Designing an antibody Fv against a Verrucomicrobiaceae carrier domain-containing protein

The starting design was an antibody Fv whose heavy and light chains sat across helices and loops of a carrier domain-containing protein from Verrucomicrobiaceae.

Starting design: VH: DVQLQESGPSLVKPSQTLSLTCSVTGDHLSIVQDSWIRKFPGNRLEYMGYVYEMHTDTYNPSLKSRISITRDTSKNQYYLDLNSVTTEDTATYYCANHFTWYWGQGTLVTVSA VL: DIVLTQSPATLSVTPGNSVSLSCRASQSMTSMFHWYQQKSHESPRLLIKYQAIKMSGIPSRFSGSGSGTDFTLSINSVETEDFGMYFCQQNNELNATFGGGTKLEIK

Target, possibly one domain of the full protein: MSSNPNRDPETLRRTLLTLVNEELPRLHGRTPQDWPPVSSDTQLFETGRLDSLSILHLIGAIEDHTGQPVPDWLVSMKYFQSIETITQTFGHEPTHSNA

The two are predicted to dock like this:
């Protein structure tokens, strides 16, 4: 993936929300009553919404969006605590300034 | 750098419990997780299960009645207990972190009378 | 459980030739599919994750492809360092499983 025209934070956010609210519940046999939808600000670890498989799916979706491997040191509770945190960490072009 | 190392007995008698330790070292742990995989003679790999800091453990259904994976957070160690072993449990046992894709060196355990 | 069937079980090849290793799943899967290499006396090494993403340091001669139930690891121009075992692995469900392996050996 030498170029990704959809590489922006909003596209990643929507992808991750769909993954967590629709795709993962289907894979785990969950219903909306068992698995209420999260928002992008929901604290995924503290509310028990993630397991080992869910994190692997999140990594896959991030790498598909960015076209680059997620570095080992970024696979952490700090950078994966919410969809918003993931989006802010991985959803921007490298040339965007945060200063 | 996170490093994993398996330790425990290399020989266990049938009907006993096989107990192994995974020692984890490194500056920082990203997400605390410990998985166990074994490789049988003949090169078949079998995923045994894992423990995850914030979630319910998941065990391979074929082992669920006799496996336990536990953690001692003060020692940064994880423990595999496999009860009631038979010669079919002879294998090389690995601990691994599949978020970072690193595996320990493995330890051969032989179950023999 | 998702059963992964690797073929062939043994593949003998002269260095310089190209090969393809097959892994077939018992049901359709997402991209949660990975390839490992294990050489004698070593731990498994992840080569390709998520179907087609090569890990850092993996030679360009390795590539992964496929979808659904049929997955392929391709090695163009096999080198002597490539001989060993190759395993596919899935974690599309909570109980991860491995294929039975393909032994790549010198002809």
């Amino acid at each position: 993936m030498s170029s990704n025209p959809n590489r922006d934070p909003e596209t990643l956010r929507r992808t991750l929300l769909t993954l967590v609210n629709e795709e993962l519940p289907r894979l785990h046999g969950r219903t909306p009553q068992d698995w209420p939808p999260v928002s992008s600000d929901t604290q995924l670890f503290e509310t028990g919404r993630l397991d080992s498989l869910s994190i692997l799916h999140l990594i896959g979706a991030i790498e598909d969006h960015t076209g680059q491997p997620v570095p080992d040191w970024l696979v952490s509770m700090k950078y994966f605590q919410s969809i918003e945190t993931i989006t802010q960490t991985f959803g921007h072009e490298p040339t965007h300034s945060n200063a | 750098d996170v490093q994993l190392q398996e330790s425990g007995p290399s020989l266990v008698k049938p009907s006993q419990t096989l107990s192994l330790t995974c020692s984890v070292t490194g500056d920082h742990l990203s997400i605390v997780q410990d998985s166990w995989i074994r490789k049988f003679p003949g090169n078949r790999l079998e995923y045994m299960g894992y423990v995850y800091e914030m979630h319910t453990d998941t065990y391979n259904p074929s082992l669920k009645s006799r496996i336990s994976i536990t953690r001692d957070t003060s020692k940064n160690q994880y423990y595999l207990d496999l009860n009631s072993v038979t010669t079919e449990d002879t294998a090389t046992y690995y601990c691994a972190n599949h978020f970072t894709w690193y595996w320990g060196q493995g330890t051969l355990v032989t179950v023999s009378a | 459980d998702i059963v992964l069937t690797q073929s062939p079980a043994t593949l003998s090849v002269t260095p310089g030739n190209s090969v393809s290793l097959s892994c077939r799943a018992s049901q359709s899967m997402t991209s949660m599919f990975h390839w490992y290499q294990q050489k004698s006396h070593e731990s498994p090494r992840l080569l390709i994750k998520y179907q087609a993403i090569k890990m850092s340091g993996i030679p360009s001669r390795f590539s992964g492809s496929g979808s659904g139930t049929d997955f392929t690891l391709s090695i163009n121009s096999v080198e002597t360092e490539d001989f060993g075992m190759y395993f596919c692995q899935q974690n599309n469900e909570l109980n991860a499983t491995f294929g039975g392996g393909t032994k790549l050996e010198i002809k």

All structures and binding changes were computed, and none was checked by experiment. Numbering is sequential along each chain.

Heavy Ile31 and Phe99 covered a hydrophobic patch around target Ile55 and Val75, heavy Tyr52 lay against target Asp51 and Ile55, and heavy His98 hydrogen-bonded to target Ser52. Heavy Phe99 and Trp101 met light Met32 and Tyr50 around target Leu56, while light Lys49 formed a salt bridge with target Glu63. This design was the first incumbent, the running best against which a candidate was judged.

1. Heavy tyrosine 102 to glutamate with light tyrosine 50 to glutamate was predicted to be severely damaging. Light Tyr50 had hydrogen-bonded to the backbone of target Leu56 and covered target Ile59 and Gly60, while heavy Tyr102 had grazed target Asp72. No reliable pose emerged, but both new carboxylates may have been repelled by nearby target acids.

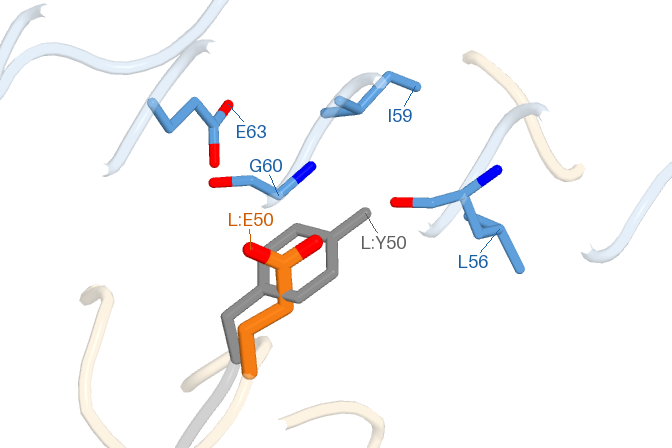
Light tyrosine 50 to glutamate is overlaid on the earlier pose, with the old side chain gray, the new one orange, and target Leu56, Ile59, Gly60 and Glu63 blue. In every panel, a dashed line is a polar contact in that particular model; the text goes by what most predictions agree on, which may be fewer bonds.

2. Heavy phenylalanine 99 to leucine with light tyrosine 50 to phenylalanine was predicted to improve binding. The pose shifted, and heavy Leu99 kept target Ile55, Leu56 and Val75 while releasing Ser52. Light Phe50 lost the hydrogen bond but retained its packing and added target Glu63, suggesting that the ring mattered more than the hydroxyl. Both substitutions were carried forward.

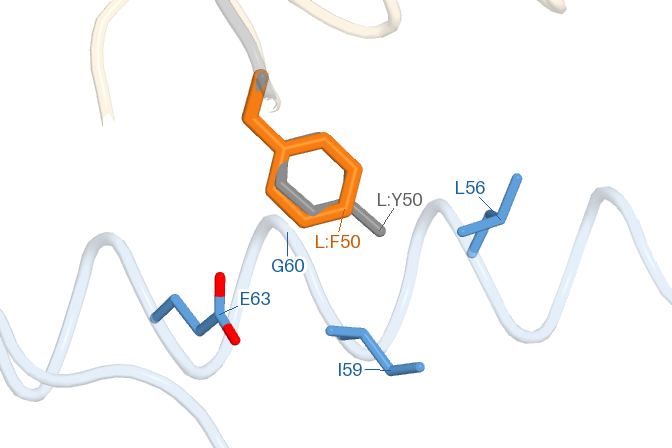
Light tyrosine 50 to phenylalanine is shown with target Leu56, Ile59, Gly60 and Glu63.

3. With heavy aspartate 27 to tyrosine and heavy tyrosine 52 to threonine, predicted affinity fell sharply. Heavy Asp27 had made no steady contact, whereas heavy Tyr52 had spanned target Leu50, Asp51, Ser52 and Ile55. Threonine was perhaps too short to cover that surface, although the candidate could not be placed with confidence.

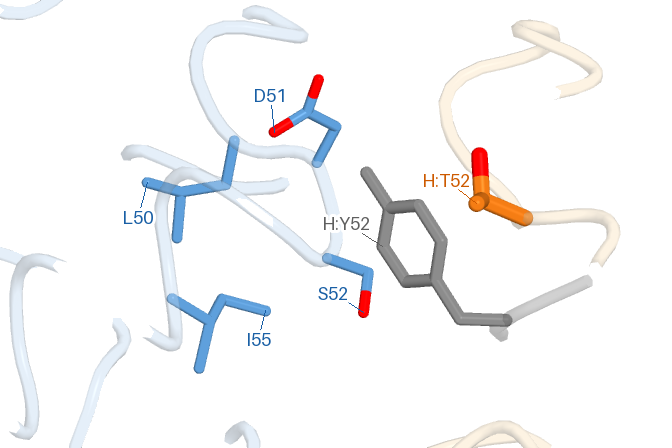
Heavy tyrosine 52 to threonine is overlaid on the earlier pose beside target Leu50, Asp51, Ser52 and Ile55.

4. Heavy threonine 100 to leucine with light asparagine 92 to tyrosine greatly underperformed in silico. Heavy Thr100 had rested on target Asp72, and light Asn92 had brushed target Leu27 and Leu53. Leucine may have suited an acidic neighbour poorly, but no dependable pose was available to test this.

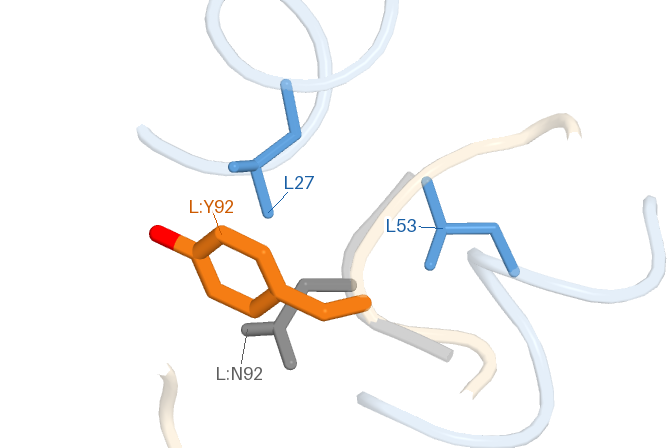
Light asparagine 92 to tyrosine is shown with target Leu27 and Leu53.

5. After heavy aspartate 27 to arginine and heavy tryptophan 101 to histidine, predicted binding was much weaker. Heavy Trp101 had lain against target Leu56, and the smaller, more polar histidine plausibly covered it less well. The new geometry was uncertain, as was the arginine's role.

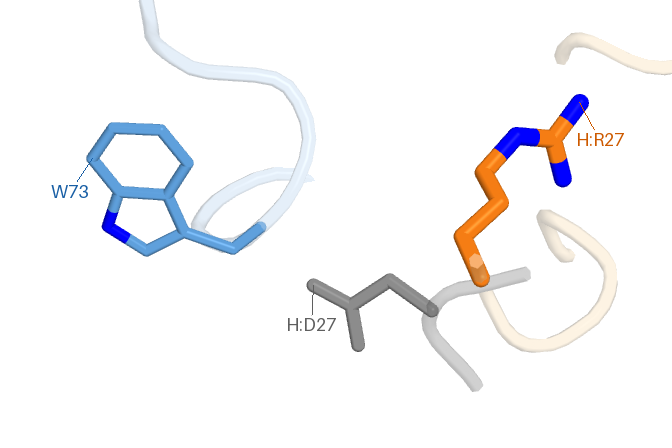
Heavy aspartate 27 to arginine is shown with target Trp73.

6. Heavy leucine 29 to valine with light leucine 94 to methionine was predicted to impair binding greatly. Heavy Leu29 had only skimmed target Trp73, Val75 and Ser76, and light Leu94 had contacted target His28. No convincing pose formed, and these modest contacts did not explain so large a loss.

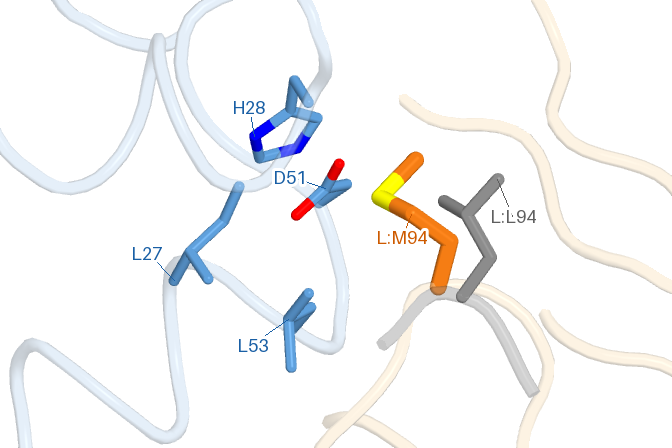
Light leucine 94 to methionine is shown with target Leu27, His28, Asp51 and Leu53.

7. Heavy isoleucine 31 to serine with heavy histidine 98 to phenylalanine lowered predicted affinity steeply. Heavy Ile31 had nestled among target Phe45, Ile55, Val75, Ser76 and Met77, and heavy His98 had touched target Ser52. The new pose was unresolved, but a polar residue on a hydrophobic patch and a nonpolar ring beside a hydroxyl were both plausible costs.

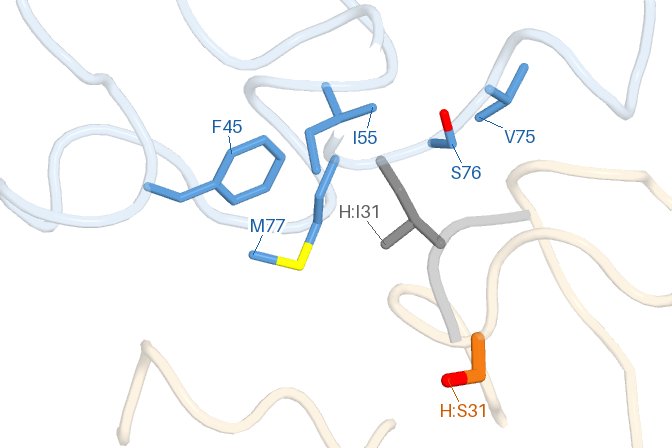
Heavy isoleucine 31 to serine is overlaid on the earlier pose among target Phe45, Ile55, Val75, Ser76 and Met77.

8. Light asparagine 91 to valine with light asparagine 92 to phenylalanine was predicted to be tolerated, with little net change. Light Phe92 reached target Leu27 and His57 and made a backbone hydrogen bond to the latter, but light residues 91 and 50 loosened their hold on target Leu56. Gains and losses apparently cancelled, and the incumbent stayed.

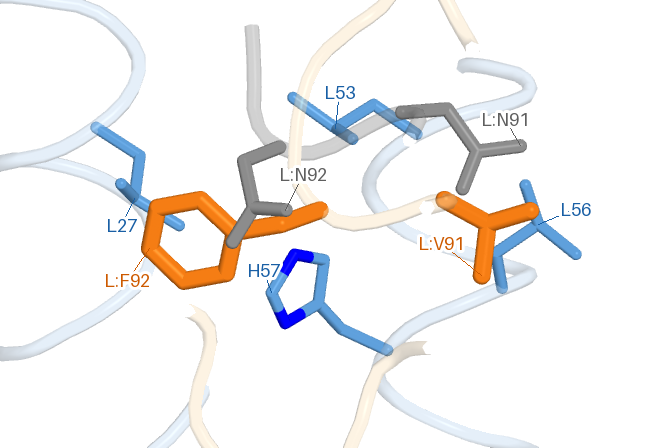
Light asparagine 91 to valine and asparagine 92 to phenylalanine are shown with target Leu27, Leu53, Leu56 and His57.

9. With light serine 31 to arginine and light leucine 94 to asparagine, predicted affinity rose. Where serine had made no steady contact, light Arg31 stretched over target Gly60 and Ala61 to form a salt bridge with Asp64. Light residue 94 exchanged target His28 for Leu53. The charge pair was a likely contributor, though it was not tested alone. Both substitutions entered the incumbent.

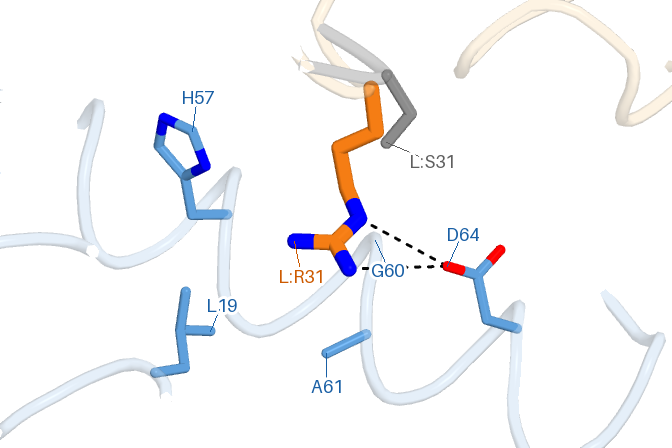
Light serine 31 to arginine is shown with target His57, Gly60, Ala61 and Asp64.

10. Light methionine 32 to isoleucine with light asparagine 92 to phenylalanine was predicted to be highly damaging. Light Met32 had fitted against target Leu53, Leu56 and His57, and the candidate had no trustworthy pose. Because the phenylalanine had been tolerated in candidate 8, suspicion fell on the branched isoleucine, which may not have fitted where flexible methionine did.

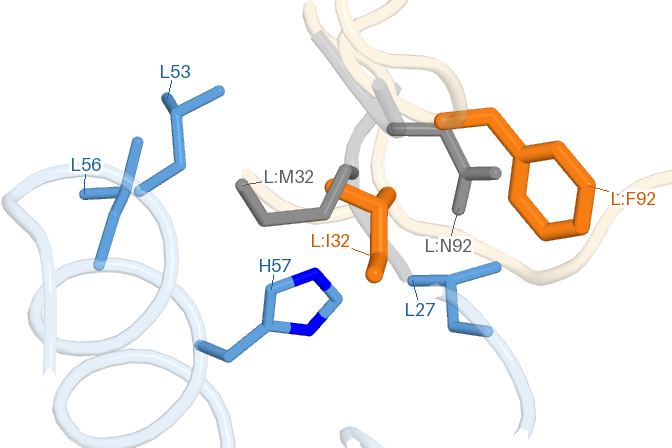
Light methionine 32 to isoleucine and asparagine 92 to phenylalanine are overlaid on the earlier pose beside target Leu27, Leu53, Leu56 and His57.

11. Light asparagine 92 to tyrosine with light alanine 96 to isoleucine outperformed the incumbent in silico. Light Tyr92 engaged target Leu27 and His57 as phenylalanine had, and also hydrogen-bonded to target Glu23, which phenylalanine's side chain cannot do. Light Ile96 just reached target Leu53. Both were kept. The same tyrosine had appeared in candidate 4, so that loss probably reflected heavy Leu100 or the earlier background.

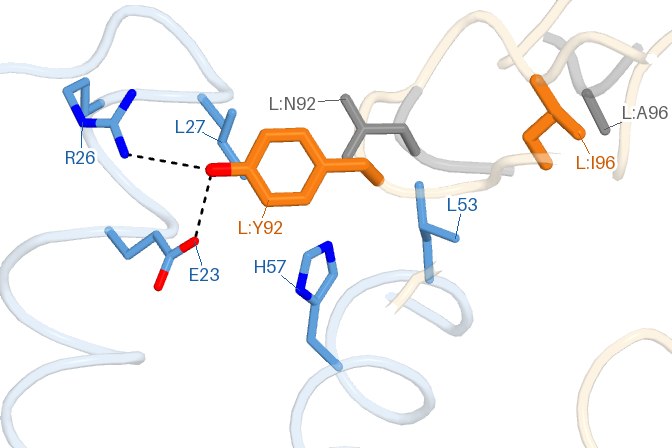
Light asparagine 92 to tyrosine and alanine 96 to isoleucine are shown with target Glu23, Arg26, Leu27, Leu53 and His57.

12. Heavy isoleucine 31 to serine with heavy glutamine 33 to serine made predicted binding far weaker. Neither serine held a steady contact, so the isoleucine's packing against target Phe45, Val75 and Ser76 vanished. Heavy His98 also lost its hydrogen bond to target Ser52. As in candidate 7, serine seemed too small and polar for the hydrophobic patch.

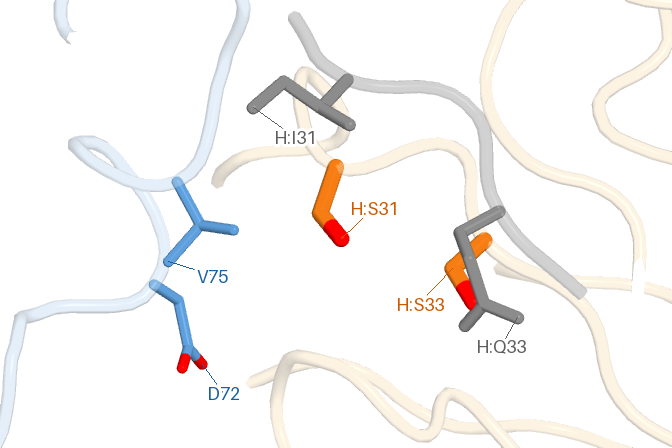
Heavy isoleucine 31 to serine and glutamine 33 to serine are shown near target Asp72 and Val75, with the old binder overlaid on the new pose.

13. Heavy tryptophan 101 to lysine with light asparagine 91 to isoleucine was predicted to impair binding severely. Heavy Lys101 left target Leu56 for a salt bridge with Asp72, light residue 91 stayed on target Leu53, and heavy His98 lost target Ser52. The new charge pair apparently could not repay the lost packing and hydrogen bond.

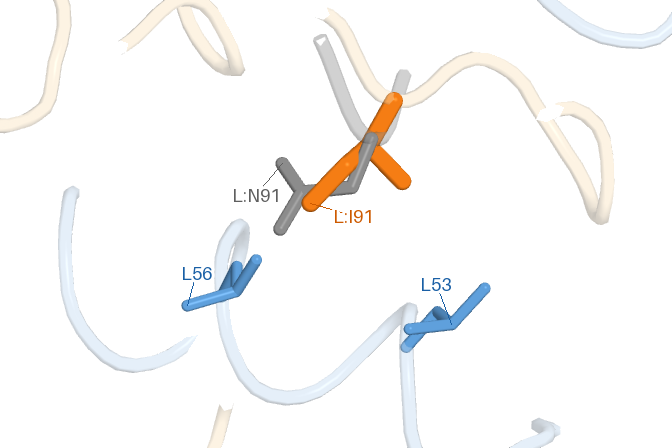
Light asparagine 91 to isoleucine is shown near target Leu53 and Leu56, with the old binder overlaid on the new pose.

14. With light phenylalanine 50 to arginine and light asparagine 94 to histidine, predicted affinity fell a long way. Light Arg50 paired with target Glu63 and Asp64 but gave up Leu56 and Ile59, while light His94 remained marginal. Heavy His98 again parted from target Ser52. Hydrophobic cover here seemed worth more than added salt bridges.

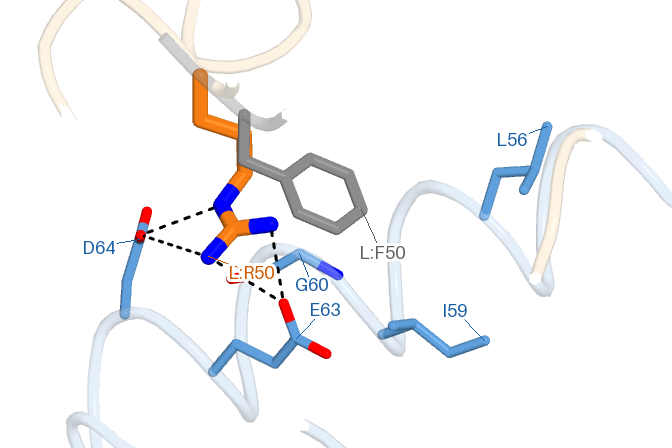
Light phenylalanine 50 to arginine is shown with target Leu56, Ile59, Gly60, Glu63 and Asp64.

15. Heavy tyrosine 52 to phenylalanine with heavy methionine 54 to aspartate underperformed badly in silico. The pose shifted, heavy Phe52 traded target Leu50 for Phe45, and heavy Asp54 lost methionine's faint contact with target Phe45. Either the missing hydroxyl or a new negative charge facing an acidic target could have been responsible.

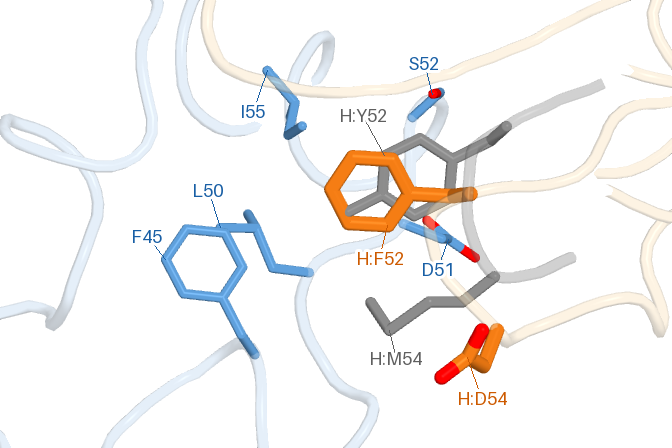
Heavy tyrosine 52 to phenylalanine and methionine 54 to aspartate are shown with target Phe45, Leu50, Asp51, Ser52 and Ile55.

16. Heavy glutamine 33 to histidine with heavy tryptophan 101 to tyrosine was predicted to be strongly damaging. Heavy Gln33 had grazed target Ser52, and heavy Trp101 had covered target Leu56. Without a reliable pose, crowding by histidine and poorer coverage by tyrosine both remained conjectures.

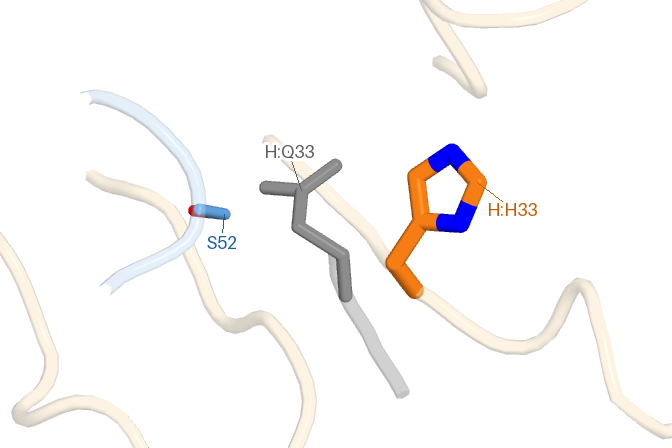
Heavy glutamine 33 to histidine is overlaid on the earlier pose beside target Ser52.

17. After heavy leucine 29 to tyrosine and heavy serine 30 to tyrosine, predicted binding was much weaker. Both positions had been peripheral. Heavy Tyr29 now leaned on target Trp73 and heavy Tyr30 brushed target Val75, while heavy His98 lost its packing against target Ser52. These small changes did not readily explain the size of the loss.

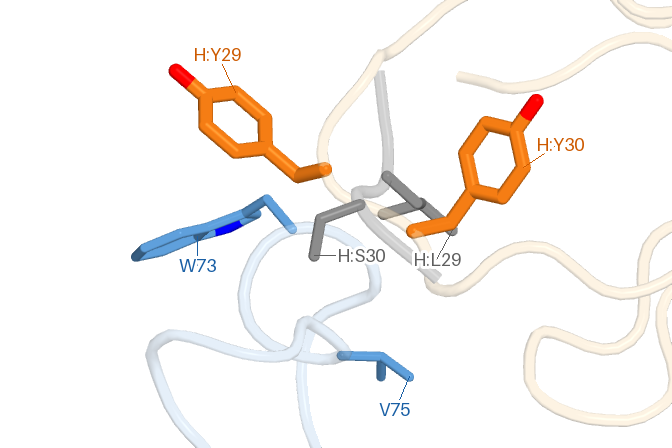
Heavy leucine 29 to tyrosine and serine 30 to tyrosine are shown near target Trp73 and Val75, with the old binder overlaid on the new pose.

Candidate 11 was the best overall, with a confidently modelled interface and far stronger predicted binding than the start. Its substitutions gave it heavy Leu99 and light Arg31, Phe50, Tyr92, Asn94 and Ile96.

Final design: VH: DVQLQESGPSLVKPSQTLSLTCSVTGDHLSIVQDSWIRKFPGNRLEYMGYVYEMHTDTYNPSLKSRISITRDTSKNQYYLDLNSVTTEDTATYYCANHLTWYWGQGTLVTVSA VL: DIVLTQSPATLSVTPGNSVSLSCRASQSMTRMFHWYQQKSHESPRLLIKFQAIKMSGIPSRFSGSGSGTDFTLSINSVETEDFGMYFCQQNYENNITFGGGTKLEIK

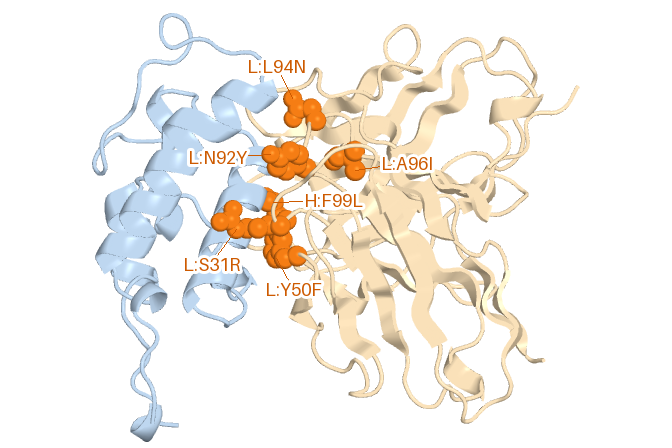
The final complex is shown with the target pale blue, the binder pale orange and the side chains that differ from the start as orange spheres.

Because substitutions came in pairs, preferences at single positions remained inferences. The predictions favored hydrophobic cover of target Phe45, Ile55, Leu56 and Val75, supplied by aliphatic side chains at heavy 31 and 99, tyrosine at heavy 52, tryptophan at heavy 101, flexible methionine at light 32 and an aromatic ring at light 50. Around that core they favored matched polar partners: heavy His98 for target Ser52, light Arg31 for target Asp64, light Lys49 for target Glu63, and light Tyr92 for target Glu23 and His57. They disfavored small polar residues in the core, new acids near the target's own, and salt bridges gained at the expense of packing on target Leu56.